# Designing a minibinder against a Fusarium DUF4996 domain-containing protein

Target sequence: MGIEKQVDFWADLKTELDLASIKANITTQNVPFIARTHLEHDDWREQAKLALDLKPLISEASFRDLSQVDAMKQQFHDAGITLWVNTLDSVASPGFTDSAALEDPDKVWGRLLRAGFSAIQTDEMAALRSFLPALD

Starting binder sequence: SRSPLIPIGNIEDVPPPSDNRADYIVLISDDVREVRIYRNDTGEEISLEDVAREDPRNAEIIRLIIEFLRLRAAQ

Predicted complex (target, then binder):
Amino acid sequence: MGIEKQVDFWADLKTELDLASIKANITTQNVPFIARTHLEHDDWREQAKLALDLKPLISEASFRDLSQVDAMKQQFHDAGITLWVNTLDSVASPGFTDSAALEDPDKVWGRLLRAGFSAIQTDEMAALRSFLPALD
Amino acid sequence: SRSPLIPIGNIEDVPPPSDNRADYIVLISDDVREVRIYRNDTGEEISLEDVAREDPRNAEIIRLIIEFLRLRAAQ
């Protein structure tokens, strides 16, 4: 009931039909849009290619194996796409939770950053900020 | 040439400025009704409008994420 105009700036981007329904024109600027890109599906390379064609400003990428994101890191960076991930214990993928990050921040937050995620949502902001100077 | 770094966290007392790599720190309440943005390098609170004047791309990233999170919280 309280949701209006929200579909104008985000979508699950799974097929060529999804891309066609979003695409207004081809530009060099990123579309002010959040694309959810499901890399956990068997056709994940095709879905990644759809995101690269759209060039959304933000992609919330879900993955089965973080190596999938590693494989696409340079292409997403070159396309100007900001990768967004959530590490809250209630929603994060196993192994990439705030709880796991408190035990070994480099293994979780460091690994996500190295894969190309740069919008990181956490319930452990103080710990994340304390870790960031050690990155690299 | 590095990607922007924008941590998003729960709204709580903001720790003093630290030597970290973030561009902006974004803190949100559980219902995303309260949003606070800080410059990482100074620790100063900054409005989204002011971010837009100095850094329009990152302001748009922050704006889209906040609006999406508000939709999730309303469901």

All structures and binding outcomes described here are computed predictions, and none comes from an experiment.

## The first strand, the second helix and the loops

Q: What happens when the starting binder takes I to R at position 8, I to V at position 28 and R to Y at position 72?

A: Predicted binding is sharply reduced, and the binder cannot be placed with confidence. In the starting design, strand residue I8 rests against target A119 and Q121 and pairs its backbone with I120 and T122. Binder I28 only grazes Q121, while helix residue R72 forms a salt bridge with target E60. Adding charge at a packed site or removing that bridge could each be costly.

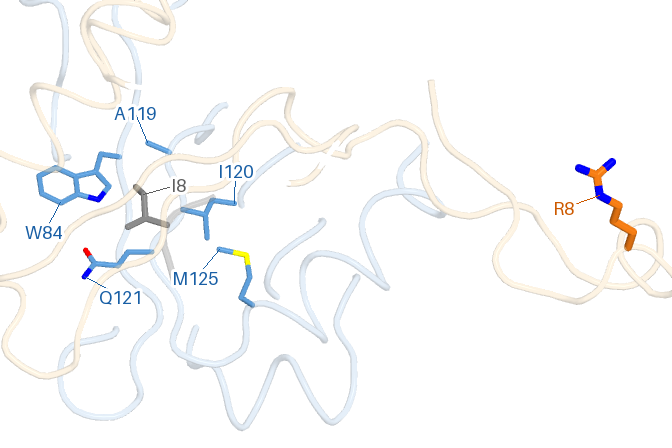
I to R at position 8, overlaid on the earlier pose near target W84, A119 and Q121, with the old side chain gray, the new one orange and target residues blue. The close-ups each come from a single predicted structure, whose polar contacts are dashed; the text follows the consensus of the predictions, so the two can differ.

Q: How does the binder fare with P to A at position 16 and E to D at position 60?

A: This candidate scores far below the starting design, again without a reliable pose. Binder P16 lies in a loop, just reaching target R129, and binder E60 leans on target L57 from the second helix. A looser loop or a shorter side chain may matter, but these modest contacts do not explain so large a drop.

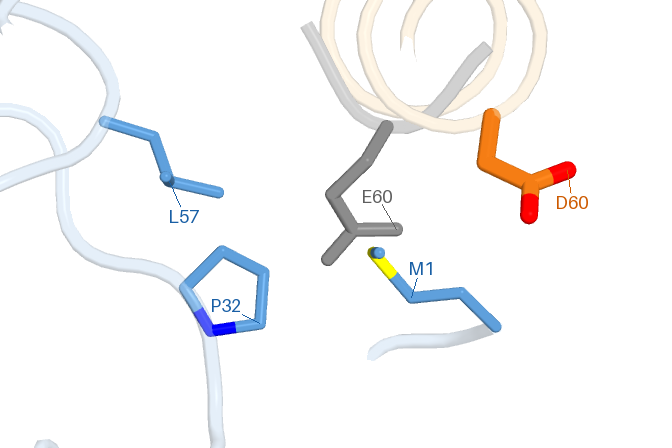
E to D at binder position 60, with target M1, P32 and L57.

Q: What does N to D at position 20 do?

A: It is predicted to boost binding. This loop residue keeps its packing against target L132 and P133 and adds a salt bridge to R129. Aspartate is close to asparagine in size, so it probably supplies a complementary charge with little disturbance. The candidate becomes the best design so far.

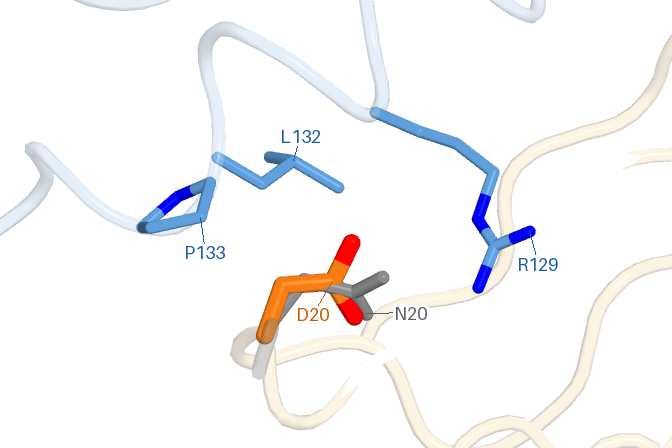
N to D at position 20, beside target R129, L132 and P133.

Q: What follows from R to L at position 21 together with F to V at position 68?

A: The pair is predicted to impair binding severely. Binder loop residue 21 gives up its faint contact with the end of the target chain. In the helix, V68 still meets target W10 and I34 but no longer reaches R36 or W84. The binder shifts, and its first strand loses hydrogen bonds to target S118 and I120, which may account for the drop. The best design so far stands.

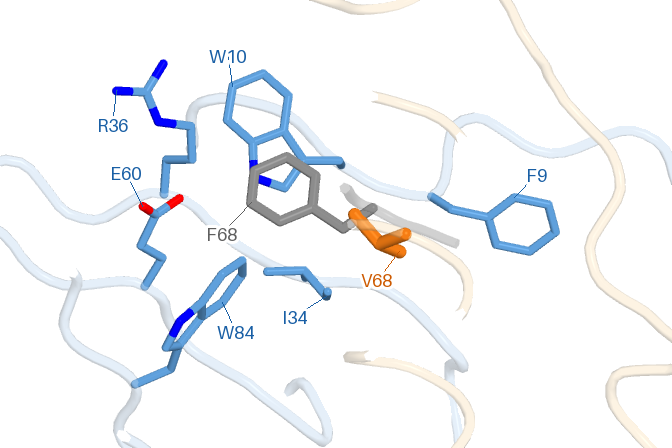
F to V at position 68, among target W10, I34, R36 and W84.

Q: What is the effect of P to L at position 4 alone?

A: Predicted binding is reduced. Binder P4, in the first strand, has a backbone hydrogen bond to target S118, whereas L4 only brushes that residue. Proline's rigid ring may help position the strand in this version of the binder.

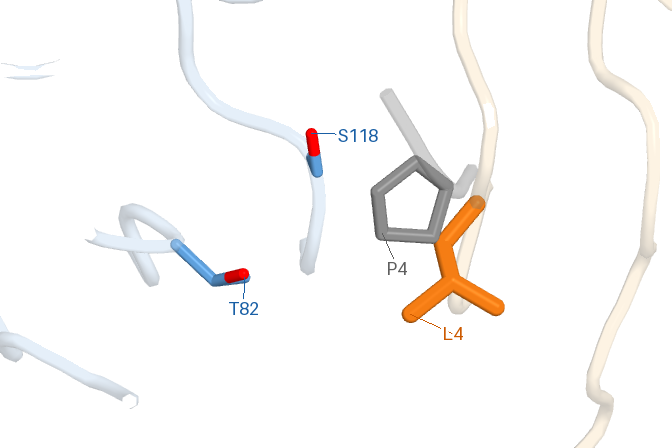
P to L at position 4, near target T82 and S118.

Q: And if P to L at position 4 comes with F to V at position 68?

A: Predicted binding is improved, and both mutations are carried forward. Binder L4 still only brushes target S118, but V68 now fits among target F9, W10, I34 and W84. Binder R2 gains packing and a hydrogen bond at target L113, and I6 meets A119, although I25 and N40 lose their target contacts.

Since L4 alone scores lower, valine helps in this setting, perhaps by letting helix and strand settle together. Its poor showing alongside L21 suggests that the benefit depends on the rest of the binder.

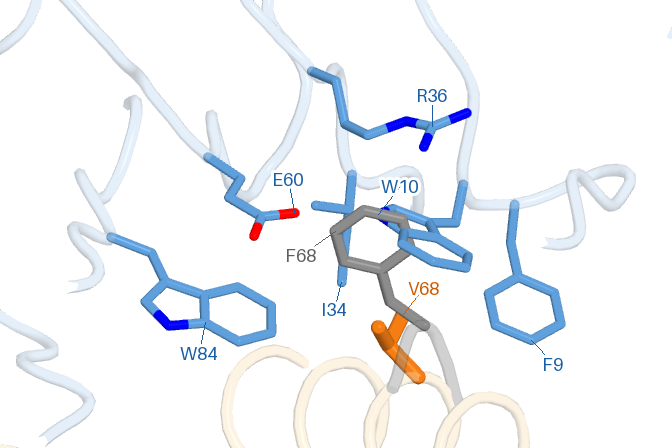
F to V at position 68, with target F9, W10, I34 and W84.

## The binder's N-terminal stretch and the helix face

Q: What comes of L to H at position 5, V to R at position 14 and R to N at position 57?

A: The candidate scores far below the best design so far. Binder L5 had packed against target L132, V14 against R129, and R57 against N30 and L57, with a hydrogen bond to the G80 backbone. In the shifted pose, H5 and N57 find no lasting partner, and R14 bonds to the backbone of target A79 and G80. Losing both nonpolar packing and arginine's reach is a plausible cause.

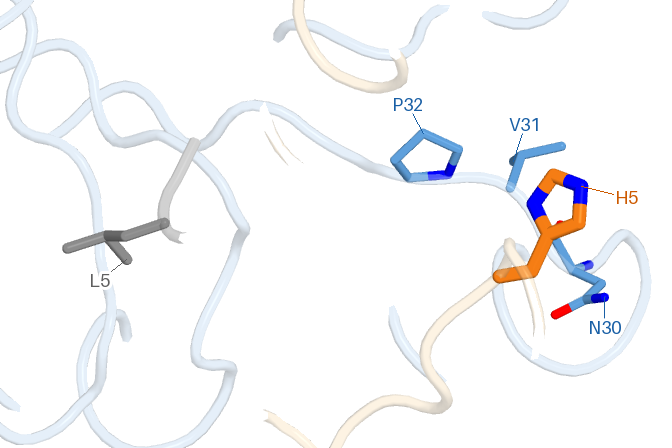
L to H at position 5, with the old binder overlaid on the new pose near target N30, V31 and P32.

Q: How about I to M at position 6 with P to Y at position 17?

A: Together they are predicted to diminish binding greatly. Binder M6 keeps the backbone pairing with target S118 and I120 but loses the packing on A119. Loop position 17 only skims target R129, before and after. The pose moves, and binder R2 and I8 lose contact with target L113 and W84, respectively. Branched isoleucine may suit this strand better than flexible methionine, though the loop mutation could also contribute.

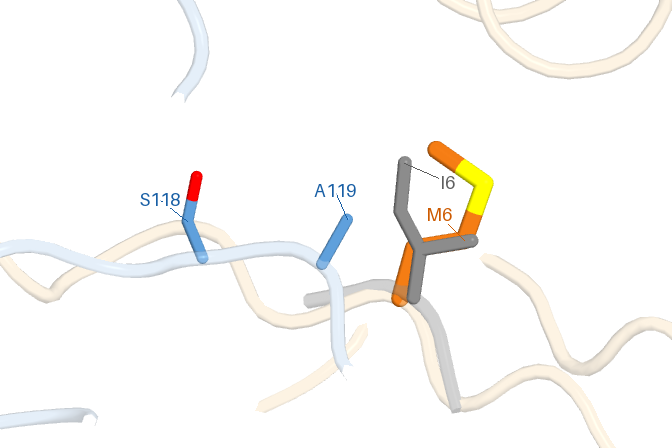
I to M at position 6, beside target S118 and A119.

Q: What results from R to Q at position 2, D to F at position 20 and L to I at position 71?

A: Predicted binding is reduced. Binder Q2 leaves target L113 for S118 and the F117 backbone. Binder F20 packs against target L132 and L135 but cannot form the R129 salt bridge. On the helix, I71 keeps target V7 and F9 and loses K5. The new contacts apparently do not repay the lost ones.

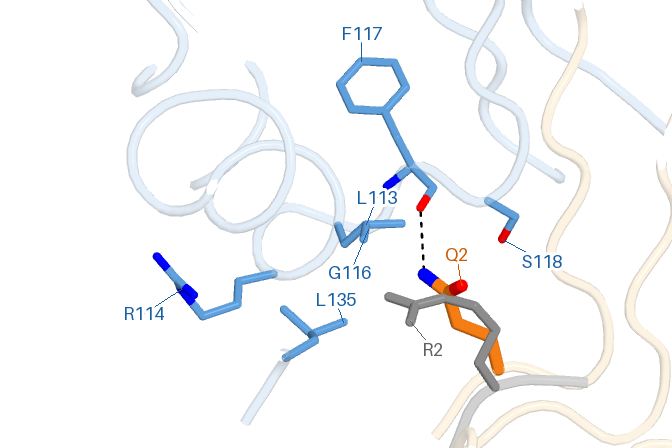
R to Q at position 2, near target L113, F117 and S118.

Q: What do R to M at position 2, R to A at position 57 and L to K at position 69 do together?

A: They are predicted to impair binding heavily. Binder M2 still lies against target L113 but lacks arginine's hydrogen bond, and A57 makes no consistent contact. Binder L69 had packed against target W84, while K69 merely grazes Q121. The salt bridge from binder D20 also disappears. Replacing a nonpolar partner of tryptophan with a charged one is one of several likely costs.

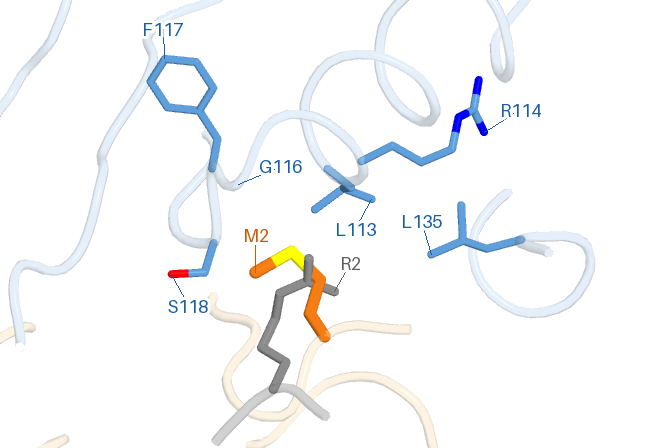
R to M at position 2, near target L113, R114 and F117.

Q: How does the binder respond to L to F at position 27, I to A at position 61 and L to Y at position 64?

A: It scores far below the best design so far. Binder F27, on the second strand, gains packing against target M125 and R129, but the helix gives up much of its nonpolar footing. Binder A61 loses target I58 and T82 and hardly reaches L57, while Y64 loses F9, I34 and I58. Alanine may be too small for this surface and tyrosine too bulky.

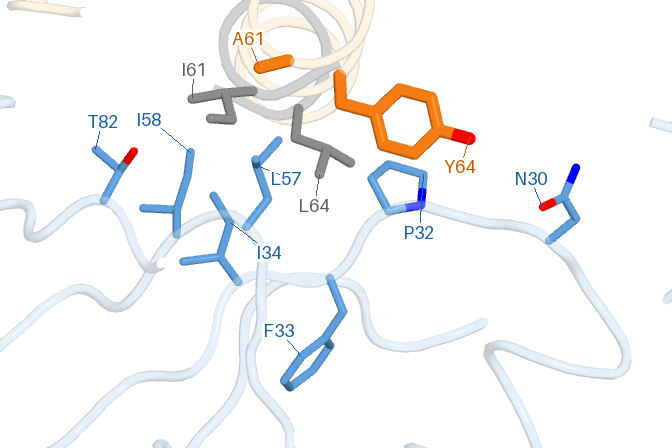
L to Y at position 64 and I to A at position 61, facing target P32, I34, L57, I58 and T82.

Q: What is the outcome of R to M at position 2, V to N at position 14 and R to L at position 57?

A: Predicted binding is greatly reduced, and the pose shifts. Binder M2 and N14 hold no stable contacts where the old residues met target L113 and R129. Leucine at binder position 57 only skims target L57 and cannot replace arginine's side-chain hydrogen bonds. Every replacement of R57 up to here accompanies a large drop, though none is made alone.

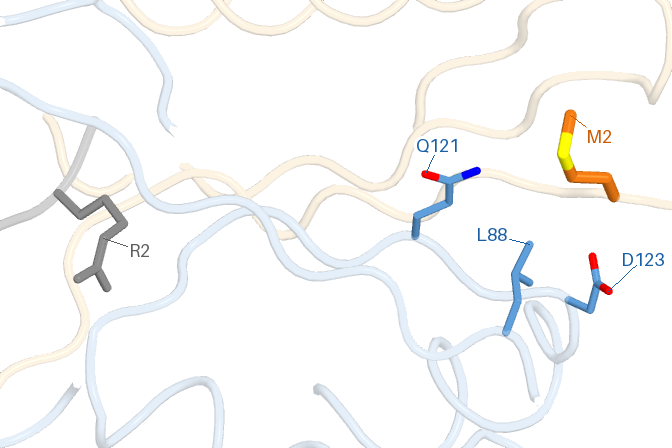
R to M at position 2, with the old binder overlaid on the new pose near target L88, Q121 and D123.

## Around target F9 and M125

Q: What does E to R at position 67 do by itself?

A: This charge reversal is predicted to diminish binding sharply. Either side chain packs against target F9 from the binder's helix, so the local contact offers no explanation. Farther away, binder R2 loses target L113 and I6 loses A119, while P15 and P16 gain contacts with R129. The cost may therefore be indirect.

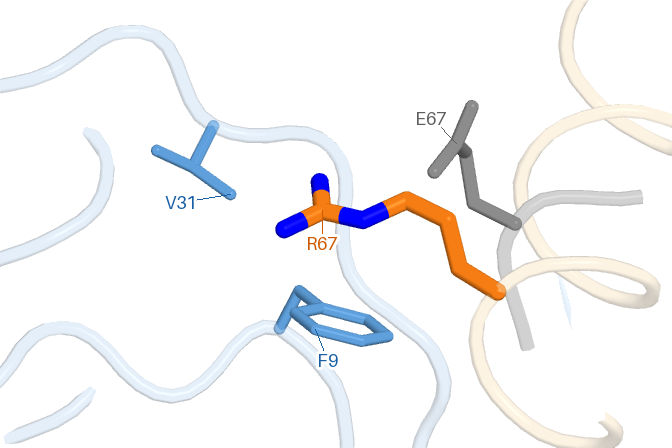
E to R at position 67, near target F9 and V31.

Q: What about P to I at position 7?

A: Predicted binding is essentially unchanged. Binder P7 packs against target M125 from the first strand, and I7 extends that contact to L128 and R129. The site seems to accept a larger nonpolar group without rewarding it, and the best design so far keeps proline.

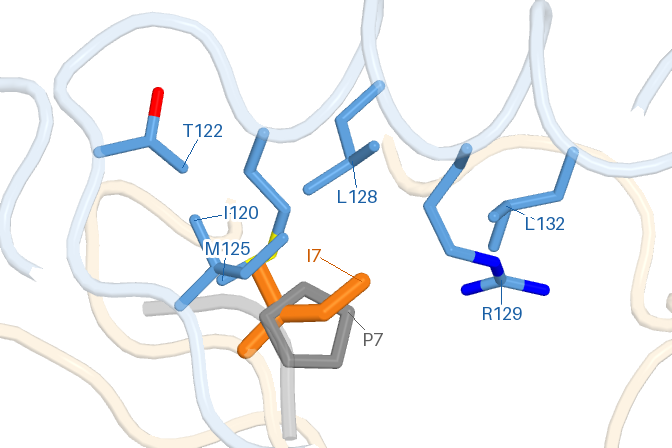
P to I at position 7, against target M125, L128 and R129.

Q: Where do L to E at position 4, D to E at position 20 and L to I at position 64 lead?

A: The candidate scores far below the best design so far, and the binder moves. Its position 4 still barely reaches target S118. Binder E20 keeps the negative charge yet loses the R129 salt bridge, and I64 retains target P32 and I58 but loses F9, I34 and L57. Length and branching appear to matter even when the chemistry is conserved.

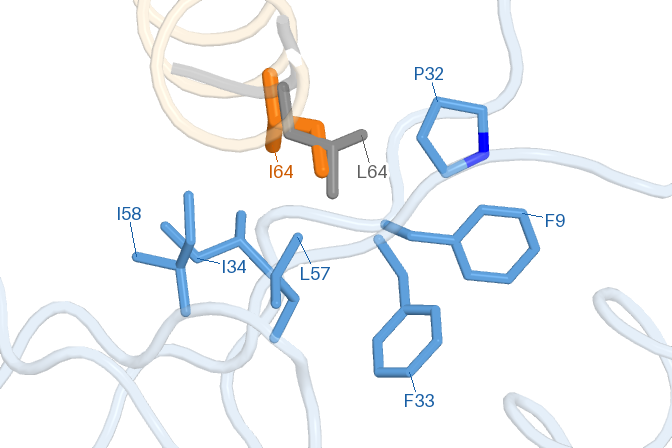
L to I at position 64, among target F9, P32, I34, L57 and I58.

## The target's C-terminal end and W84

Q: What happens with R to L at position 21, V to G at position 32 and E to R at position 67?

A: The combination is predicted to improve binding and becomes the best design so far. Binder L21 trades a hydrogen bond to the target L135 backbone for nonpolar packing against L132 and L135. Loop position 32 has no regular target contact in either form, and R67 stays on target F9. Binder R72 gains a hydrogen bond to target Q121, while D20 loses its salt bridge.

Leucine plausibly suits the target's leucine pair, but no mutation can take sole credit. Both L21 and R67 appear in earlier candidates that score poorly, so context evidently matters.

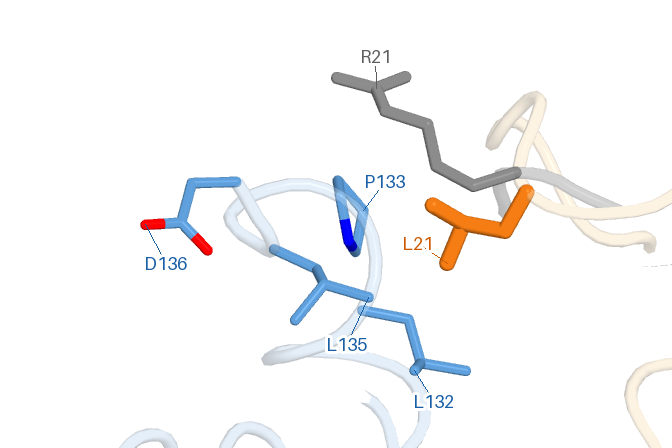
R to L at position 21, beside target L132, P133 and L135.

Q: What is the effect of L to I at position 69?

A: Predicted binding is greatly reduced. Binder L69 rests against target W84, whereas I69 meets Q121 instead. Isoleucine branches nearer the backbone, which probably keeps it from covering the tryptophan ring. The earlier lysine at this position loses the same contact.

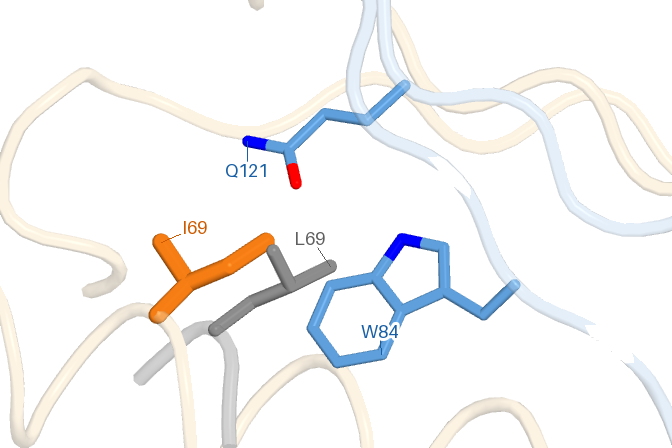
L to I at position 69, with target W84 and Q121.

Q: How does the binder fare with P to A at position 7, D to P at position 19 and L to E at position 21?

A: These mutations are predicted to impair binding severely. Binder A7 still meets target M125, but P19 loses aspartate's salt bridge to R129 and its packing on P133. Binder E21 leaves target L132 and L135 and only grazes P133. The loop thus loses both its charge pairing and its nonpolar patch, a likely source of the drop.

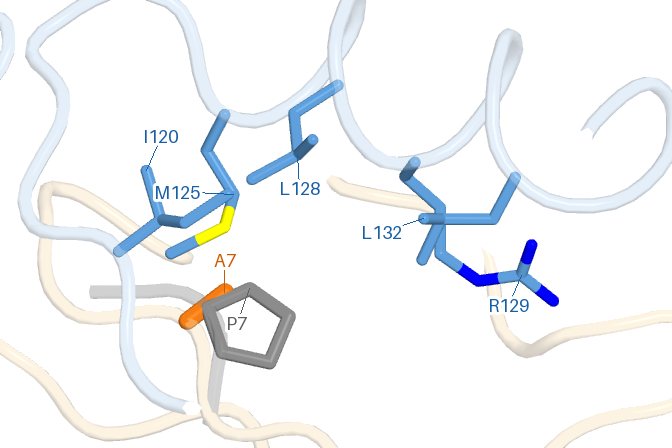
P to A at position 7, near target M125, L128 and R129.

## What the predictions favor against this target

The best design overall carries P to L at position 4, N to D at position 20, R to L at position 21, V to G at position 32, E to R at position 67 and F to V at position 68. It scores far above the starting design, with a confidently modelled interface.

Final binder sequence: SRSLLIPIGNIEDVPPPSDDLADYIVLISDDGREVRIYRNDTGEEISLEDVAREDPRNAEIIRLIIRVLRLRAAQ

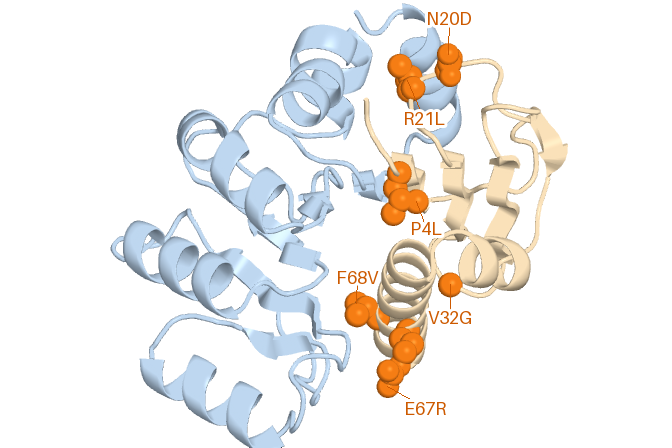
The whole final complex, with the target pale blue, the binder pale orange and side chains that differ from the start shown as orange spheres.

The predictions favor a binder strand whose I6 and I8 pair through their backbones with target S118, I120 and T122. Nonpolar side chains at binder positions 5 to 8 cover target L132, A119, M125 and W84, and position 7 accepts proline or isoleucine.

On the helix, they favor well-fitted aliphatic residues. Binder I61, L64, I65, V68 and L69 cover the surface formed by target F9, W10, I34, L57, I58 and W84. Long arginines provide polar links, from binder R2 to the target L113 backbone, R57 to the G80 backbone, and R72 to E60 and Q121.

In the loop, they favor an aspartate within reach of target R129, a role that passes from binder D20 to D19. In the best design, leucine at position 21 complements it by covering target L132 and L135.

The predictions argue against charge at the packed positions 8 and 69, shrinking I61, and removing the anchoring arginines, although this evidence comes from combined mutations. They also warn against treating leucine and isoleucine as interchangeable, especially beside target W84. Mutations at binder positions 4, 21, 67 and 68 are best judged in combination, since each appears in both higher- and lower-scoring candidates.